# Redesigning a two-helix grip on an ArsR family regulator

The target is an ArsR family transcriptional regulator from Burkholderiales, possibly one domain of the full protein. Proteins of this family typically bind DNA and repress genes. Every structure and every binding effect here is computed; none is measured at the bench.

Target sequence: MALFANFTAMKRDQMLMEAILGKLLEAPEPELNVIGVAQRLNAEQAAIRHHLHLLQDKGWVTVSESGFWRLTNTGHDYLEGTPEQGISLKSLG

Starting design, a 91-residue minibinder: SEEENIEMMIFLKKAFAESMRKLLKRWREKKRKGEELTESDRRKRRASINMIQRVIKMFEEVLERRGGKDEKIKKQIEELKKLKKELEEVS

Folding the sequences together gives this model.
């Protein structure tokens, strides 16, 4: 059964998402673009773009017309652990 | 491979921890200057603490899957617990 082989890949991807969110939380204004996030994480721009869009689908991050990413209020609430209604990890997939 | 994924997790945890330490340094500097943390700072501190706890749980799950004996993973968990405590105490 191959389910064991996917466990650590899933955790790696979850860790990447936490690292991205950490950079957005820590960033002073102005917000970060894909290049800036990729540079800070020493990661491929394509991977960063992909995961930012996954986080955007959750409503946790958003992007300006100029390509700068920031946390939304919902994203901040999720990170704080403030009582939130309706957001679950299942909707990541 | 499983080992490659774990090594990537450790690398990404280091980048994540760097972000948390930058926040900690920023808030320690404010406190040294006699400045109070703003509402935004307090929200970010709460967020950082919860994020570290999620990352700890993530590494604990990997450790359990590996039989509880992986010293590299144990080291990451201990470093994260120390960082969490420092962030809890900066207020």
């Amino acid at each position: 059964m191959a389910l064991f082989a996917n466990f650590t890949a899933m955790k790696r991807d979850q860790m990447l998402m936490e690292a991205i969110l950490g950079k957005l939380l820590e960033a002073p204004e102005p917000e970060l673009n894909v290049i800036g996030v990729a540079q800070r994480l020493n990661a491929e721009q394509a991977a960063i773009r992909h995961h930012l869009h996954l986080l955007q689908d959750k409503g946790w991050v958003t992007v300006s017309e100029s390509g700068f990413w920031r946390l939304t209020n919902t994203g901040h609430d999720y990170l704080e652990g403030t009582p939130e209604q309706g957001i679950s990890l299942k909707s990541l997939g | 491979s499983e080992e490659e994924n774990i090594e990537m997790m450790i690398f990404l945890k280091k980048a994540f921890a760097e972000s948390m330490r930058k926040l900690l340094k920023r808030w320690r500097e404010k406190k040294r200057k006699g400045e109070e943390l703003t509402e935004s700072d307090r929200r970010k501190r709460r967020a950082s603490i919860n994020m570290i706890q999620r990352v700890i749980k993530m590494f604990e799950e990997v450790l359990e899957r590996r039989g509880g004996k992986d010293e590299k993973i144990k080291k990451q968990i201990e470093e994260l617990k120390k960082l969490k405590k420092e962030l809890e105490e900066v207020s």

In the model, two binder helices lie against the target and the third stays clear of it. On helix 1, N5 hydrogen-bonds to target T8 and R12, L12 packs on target M15 and L16, and L23 covers target L25 and E26. On helix 2, R43 and R46 form salt bridges with target E80, R43 also pairs with target D77, and M51 packs on target L21 and L79. The target thus offers a greasy strip flanked by charged residues. Each variant below is built on the template, the best design so far.

## 1. F11->H + N50->G

In this binder, F11->H + N50->G is predicted to boost binding, and the pair becomes the new template. On helix 1, F11 packs on target L41 and N42; H11 instead hydrogen-bonds to the backbone of L41. On helix 2, N50 loses its hydrogen bond to the backbone of target E80, and G50 only grazes L79. The polar H11 may suit the exposed backbone better than F11 does, but the two mutations are not separated.

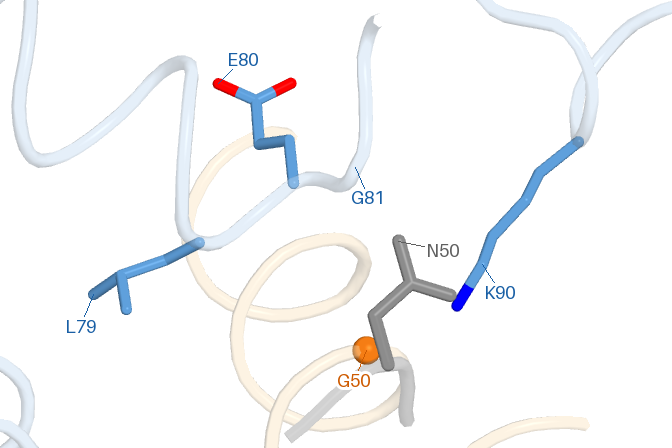
N50->G in close-up, with the old side chain gray, the new one orange and target residues L79, E80, G81 and K90 blue. Here and below, any dashes link polar atoms that lie close in one sampled model; only those that persist from model to model count as bonds in the text.

## 2. L12->V + M20->V + L23->F + F59->Y

In the presence of L12->V + M20->V + L23->F + F59->Y, predicted binding to the target appears diminished, so the template stays. L12 packs on target M15, L16 and A19; the shorter V12 no longer reaches A19. V20 drops the slight touch of M20 on target G22 and L25. F23 keeps L25 and E26, and Y59 packs more firmly on M15. Lost side-chain bulk at position 12 is a plausible cause, though not an isolated one.

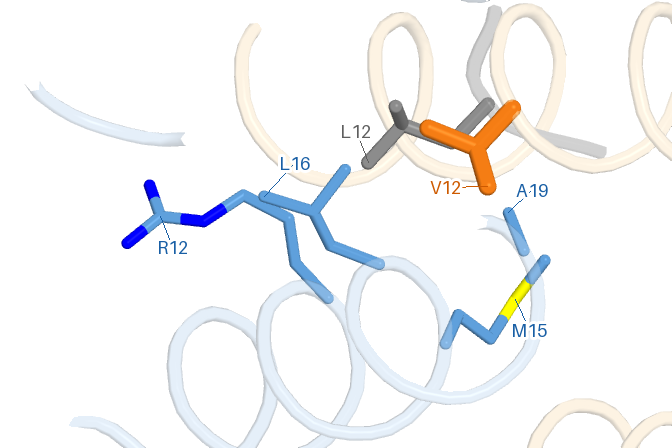
L12->V beside target residues R12, M15, L16 and A19.

## 3. R65->E + E88->D

Relative to the running best, R65->E + E88->D seems to leave predicted complex formation with the target essentially unaffected; the template stays. R65, near the end of helix 2, packs on target F7, and E65 does the same despite its opposite charge. Position 88 is on helix 3, away from the target, before and after. Since F7 is uncharged, the sign of the charge at position 65 probably matters little.

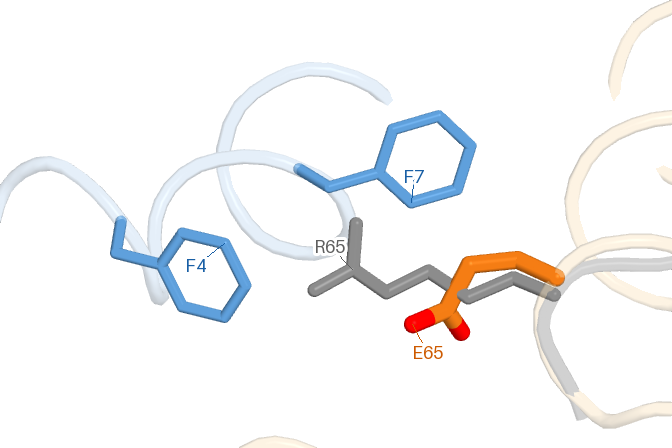
R65->E beside target residues F4 and F7.

## 4. H11->R + V55->Q

After H11->R + V55->Q, the binder likely binds more loosely, by prediction, and the template is kept. R11 trades the hydrogen bond to the backbone of target L41 for one to the backbone of N42. On helix 2, V55 packs on target M15 and E18, while Q55 holds only M15. Nearby, F16 also loses M15 and A19. Polar Q55 is perhaps a poorer partner for greasy M15, but H11->R could contribute too.

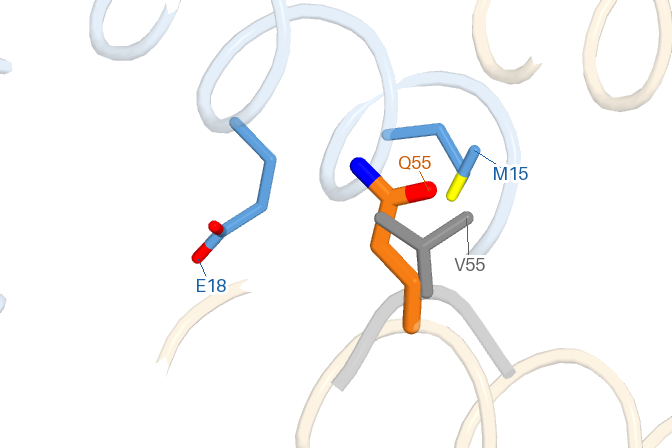
V55->Q beside target residues M15 and E18.

## 5. K44->R + G50->E

Once K44->R + G50->E is introduced, the predicted interaction between this binder and the target weakens; the template stands. R44 keeps everything K44 has: packing on target L25 and a hydrogen bond to its backbone. E50 lightly touches target L79, E80 and G81, and R43 loses its contacts with N73 and H76. Bringing E50 close to the like-charged E80 is a likely source of the loss.

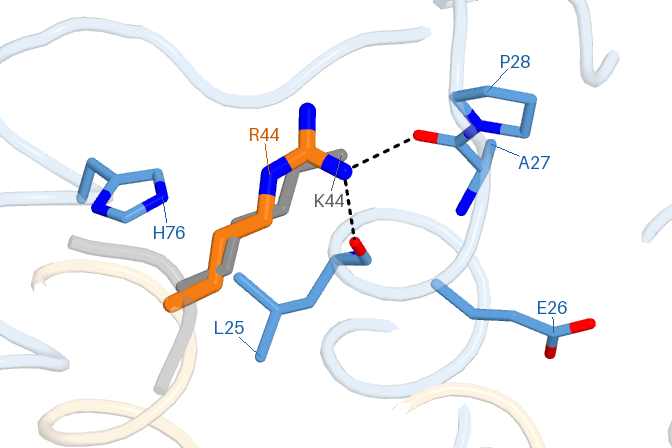
K44->R beside target residues L25, E26, A27, P28 and H76.

## 6. E2->Y + L12->T + S19->A + R65->E

In this binder, E2->Y + L12->T + S19->A + R65->E is predicted to leave binding about the same, and the template stays. Y2 still packs on target T8, and E65 on F7. T12 keeps M15 and L16 but gives up A19. A19 of the binder cannot make the side-chain hydrogen bonds that S19 makes to target K23 and E26, though it still packs on both. New packing by H11, A15 and F16 may offset these losses.

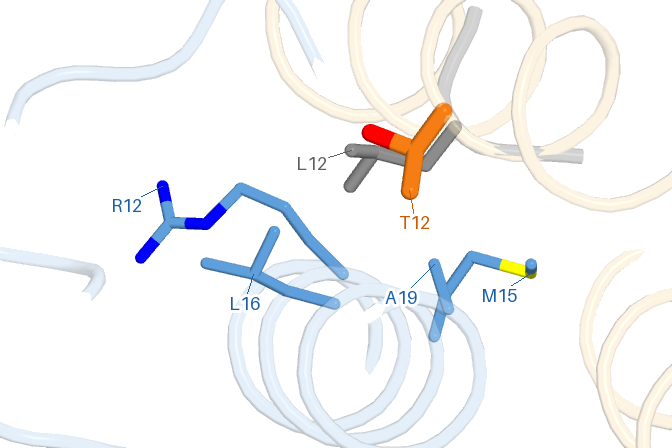
L12->T beside target residues R12, M15, L16 and A19.

## 7. E2->D + A15->R + S40->D + E61->H

In the presence of E2->D + A15->R + S40->D + E61->H, predicted binding to the target appears enhanced, and all four mutations enter the template. D2 adds a hydrogen bond to target T8. R15 keeps the backbone hydrogen bond to target K23 and now also packs on L41. H61 exchanges a salt bridge with target K11 for a hydrogen bond, and D40 touches nothing. The longer side chain of R15 may help by covering L41, but no single mutation can claim the gain.

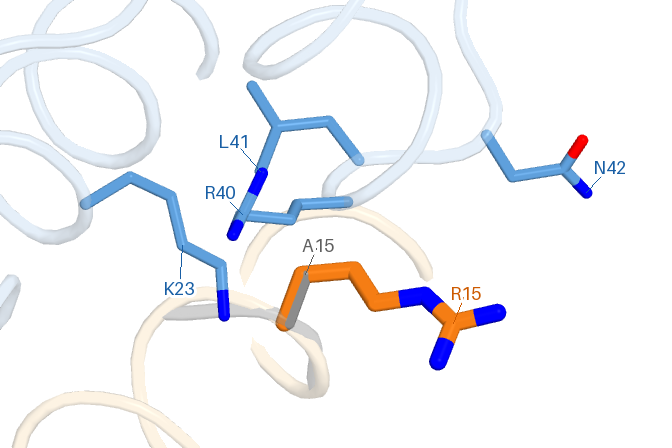
A15->R beside target residues K23, R40, L41 and N42.

## 8. E18->F + K44->F

Relative to the running best, E18->F + K44->F seems to leave predicted complex formation with the target nearly unaffected; neither mutation is carried forward. Binder E18 forms a salt bridge with target K23, which F18 only grazes. K44 hydrogen-bonds to the backbone of target L25; F44 loses that bond but packs on both L25 and H76. The added aromatic contact with H76 may compensate for the lost polar ones.

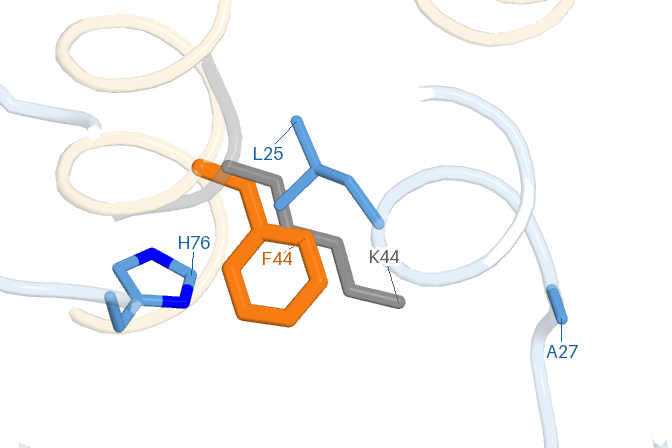
K44->F beside target residues L25, A27 and H76.

## 9. L12->Y + R15->G + V55->A + K57->N

After L12->Y + R15->G + V55->A + K57->N, the binder likely binds much as before, by prediction, and the template stays. Y12 keeps target M15 and L16, and swaps A19 for R12. G15 retains the backbone hydrogen bond to K23 but has no side chain to cover L41. A55 keeps M15 and loses E18, while N57 just brushes Q85. Y12 is large and aromatic enough to hold the greasy contacts, which may balance the trimming elsewhere.

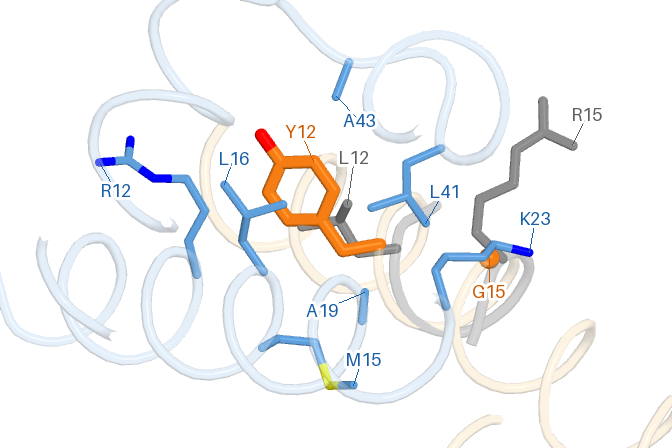
L12->Y and R15->G beside target residues R12, M15, L16, A19, K23, L41 and A43.

## 10. K13->D + R43->Y + R46->L + R65->K

Once K13->D + R43->Y + R46->L + R65->K is introduced, the predicted interaction between this binder and the target weakens sharply; the template is unchanged. R43 forms salt bridges with target D77 and E80 and a hydrogen bond to N73; Y43 only packs on H76 and E80. L46 still packs on E80 without the salt bridge of R46. D13 keeps M15, and K65 adds F4 to F7. Removing two positive charges that face acidic residues likely explains much of the drop.

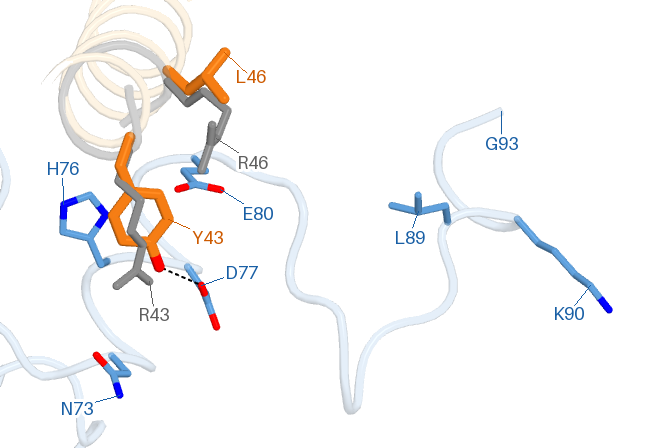
R43->Y and R46->L beside target residues N73, H76, D77, E80, L89, K90 and G93.

## 11. K13->F + M51->F

In this binder, K13->F + M51->F is predicted to reduce binding severely, so the template remains. On helix 2, M51 packs on target E18, L21 and L79. F51 keeps E18 and gains A19, but loses both leucines. On helix 1, K13 packs on target M15, whereas F13 touches nothing, and F16 shifts from M15 and A19 to G22. The bulky, rigid ring of F51 probably fits this site less well than flexible M51.

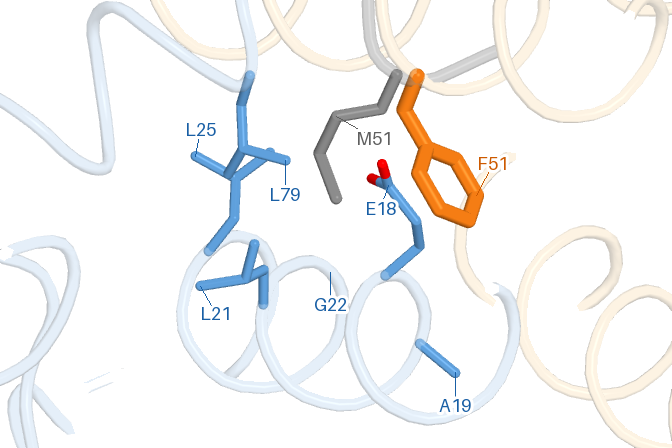
M51->F beside target residues E18, A19, L21, G22, L25 and L79.

## 12. R15->E + R46->F + M51->H + H61->M

In the presence of R15->E + R46->F + M51->H + H61->M, predicted binding to the target appears diminished, and the template holds. E15 gains a salt bridge with target K23, and H51 keeps the contacts of M51 while adding hydrogen bonds to E18. Against that, F46 gives up the salt bridge with E80 for packing on E80, L89 and K90, M61 loses the hydrogen bond to K11, and R54 loses its salt bridge with E18. The missing charge pairs may outweigh the new contacts.

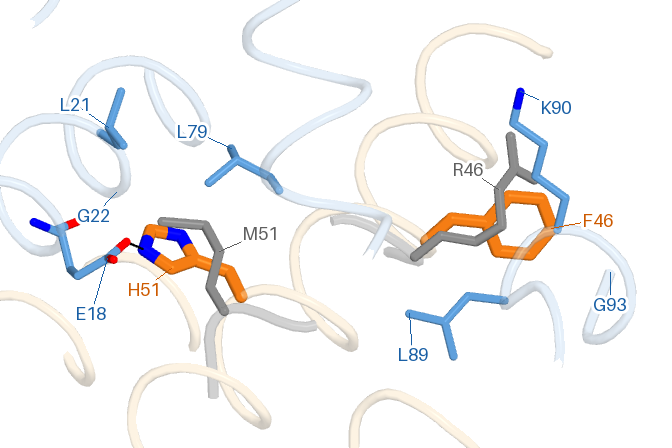
M51->H and R46->F beside target residues E18, L21, G22, L79, L89, K90 and G93.

## 13. K57->E + F59->L

Relative to the running best, K57->E + F59->L seems to leave predicted complex formation with the target about as it was; the template stays. Position 57 has no steady contact with either side chain. F59 only grazes target M15, while L59 packs on it. Both are greasy, so a near-even exchange is unsurprising.

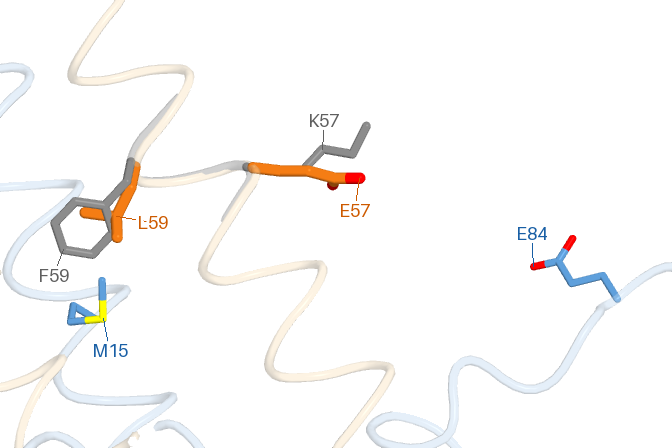
F59->L and K57->E beside target residues M15 and E84.

## 14. K13->I + L23->F + R43->W + S48->D

After K13->I + L23->F + R43->W + S48->D, the binder likely binds far more loosely, by prediction, and the template is kept. The model does not settle on a trustworthy placement, so the new contacts cannot be described. At stake are K13's packing on target M15, L23's on L25 and E26, S48's light touch on L25, and R43's salt bridges with D77 and E80. Uncharged W43 cannot replace those salt bridges, a probable part of the loss.

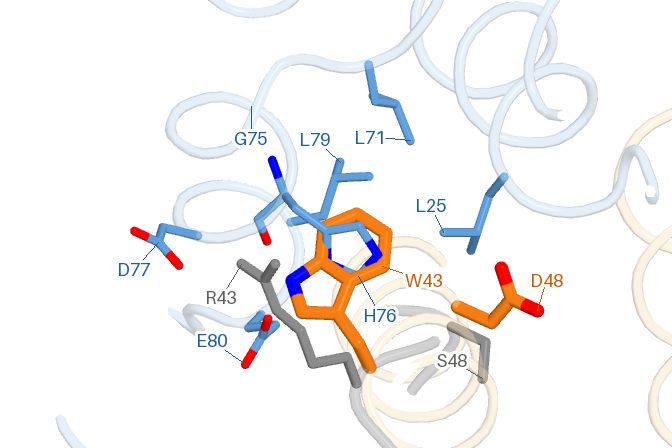
R43->W and S48->D, with the variant laid onto the earlier design's pose, beside target residues L25, L71, G75, H76, D77, L79 and E80.

## 15. N5->R + M8->W + R42->K + A47->V

Once N5->R + M8->W + R42->K + A47->V is introduced, the predicted interaction between this binder and the target weakens; the template stays. N5 hydrogen-bonds to target T8 and R12. R5 drops both for a salt bridge with target D13, and W8 leaves R12 for D13 and A43. D2 and I6 lose T8 as well. V47 keeps its neighbors and adds E80, while K42 touches nothing. A positive R5 is probably unwelcome near target R12.

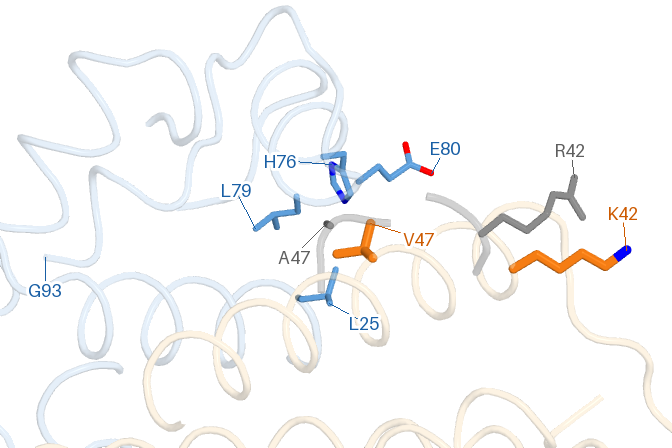
A47->V and R42->K beside target residues L25, H76, L79, E80 and G93.

## 16. N5->D + L12->P + R43->L + A47->S

In this binder, N5->D + L12->P + R43->L + A47->S is predicted to reduce binding greatly, leaving the template in place. D5 gains a salt bridge with target R12 but loses the hydrogen bond to T8. P12 loses A19, and S47 adds a hydrogen bond to H76. L43 packs on H76 alone, without the salt bridges to D77 and E80. That lost charge pairing is again a likely contributor.

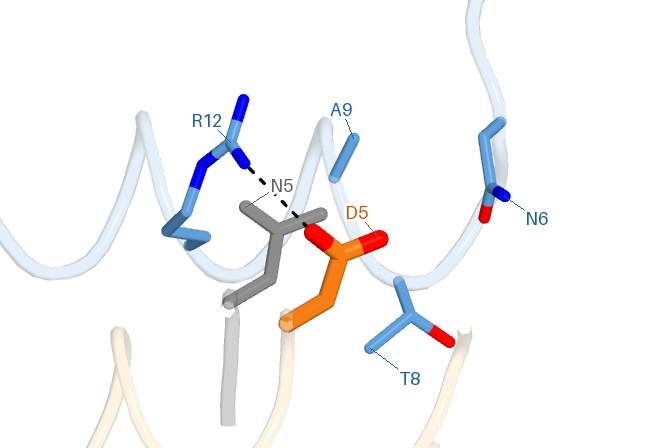
N5->D beside target residues N6, T8, A9 and R12.

## 17. N5->S + L12->E + L23->Y + R46->Y

In the presence of N5->S + L12->E + L23->Y + R46->Y, predicted binding to the target appears strongly diminished, and the template stands. No reliable placement emerges, so only the contacts at risk can be listed: N5 with target T8, A9 and R12; L12 with M15, L16 and A19; L23 with L25 and E26; R46 with E80. A charged E12 is likely a poor match for the greasy M15 and L16.

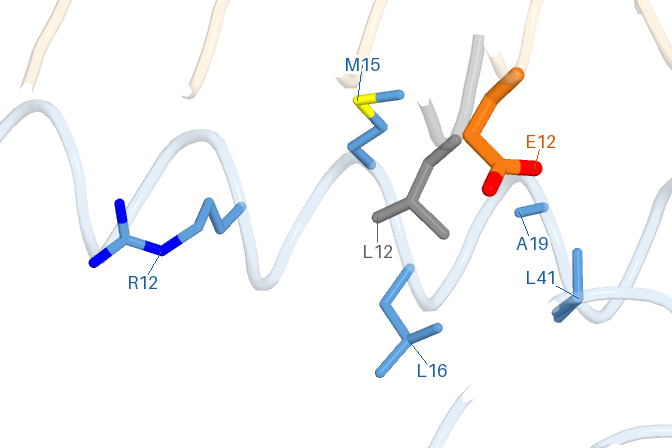
L12->E beside target residues R12, M15, L16, A19 and L41.

## The final design

The best design is the template set by E2->D + A15->R + S40->D + E61->H, which also carries F11->H + N50->G. It is predicted to bind far better than the start, with a confidently modelled interface.

Final sequence: SDEENIEMMIHLKKRFAESMRKLLKRWREKKRKGEELTEDDRRKRRASIGMIQRVIKMFEHVLERRGGKDEKIKKQIEELKKLKKELEEVS

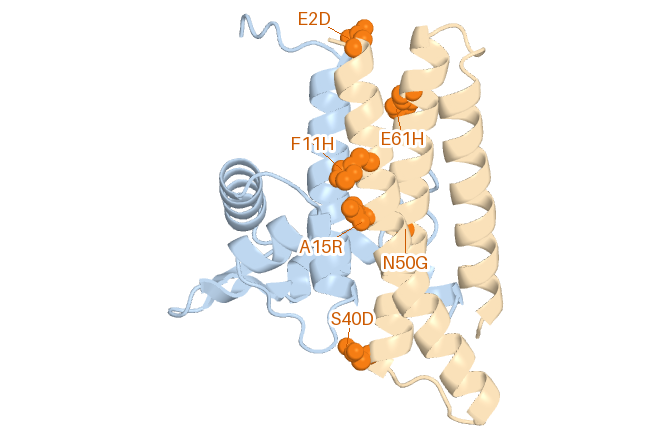
The whole final complex, with the target pale blue, the binder pale orange and the side chains that differ from the start as orange spheres.

## What this target wants from a binder

The predictions favor positive charge at positions 43 and 46, facing target D77 and E80. Every variant that removes either arginine is predicted to bind worse, usually far worse, though always alongside other mutations.

Position 12 calls for an uncharged side chain against target M15 and L16. Y and T appear in variants that hold level; V, P and E appear in losing ones. At position 51, flexible M looks better than F or H for reaching L21 and L79. L23 is also best left alone, since F and Y there occur only in losing variants.

N5 suits the polar corner formed by target T8 and R12: R, D and S all accompany losses. H11, R15, D2 and H61 arrive with gains, but their separate shares are unknown, and G15 sits in a variant that holds level. Position 65 is forgiving, as E there twice changes little.

The predictions advise against placing acid near target E80, as with E50, burying charge beside M15, or trading the arginines of helix 2 for greasy or aromatic side chains.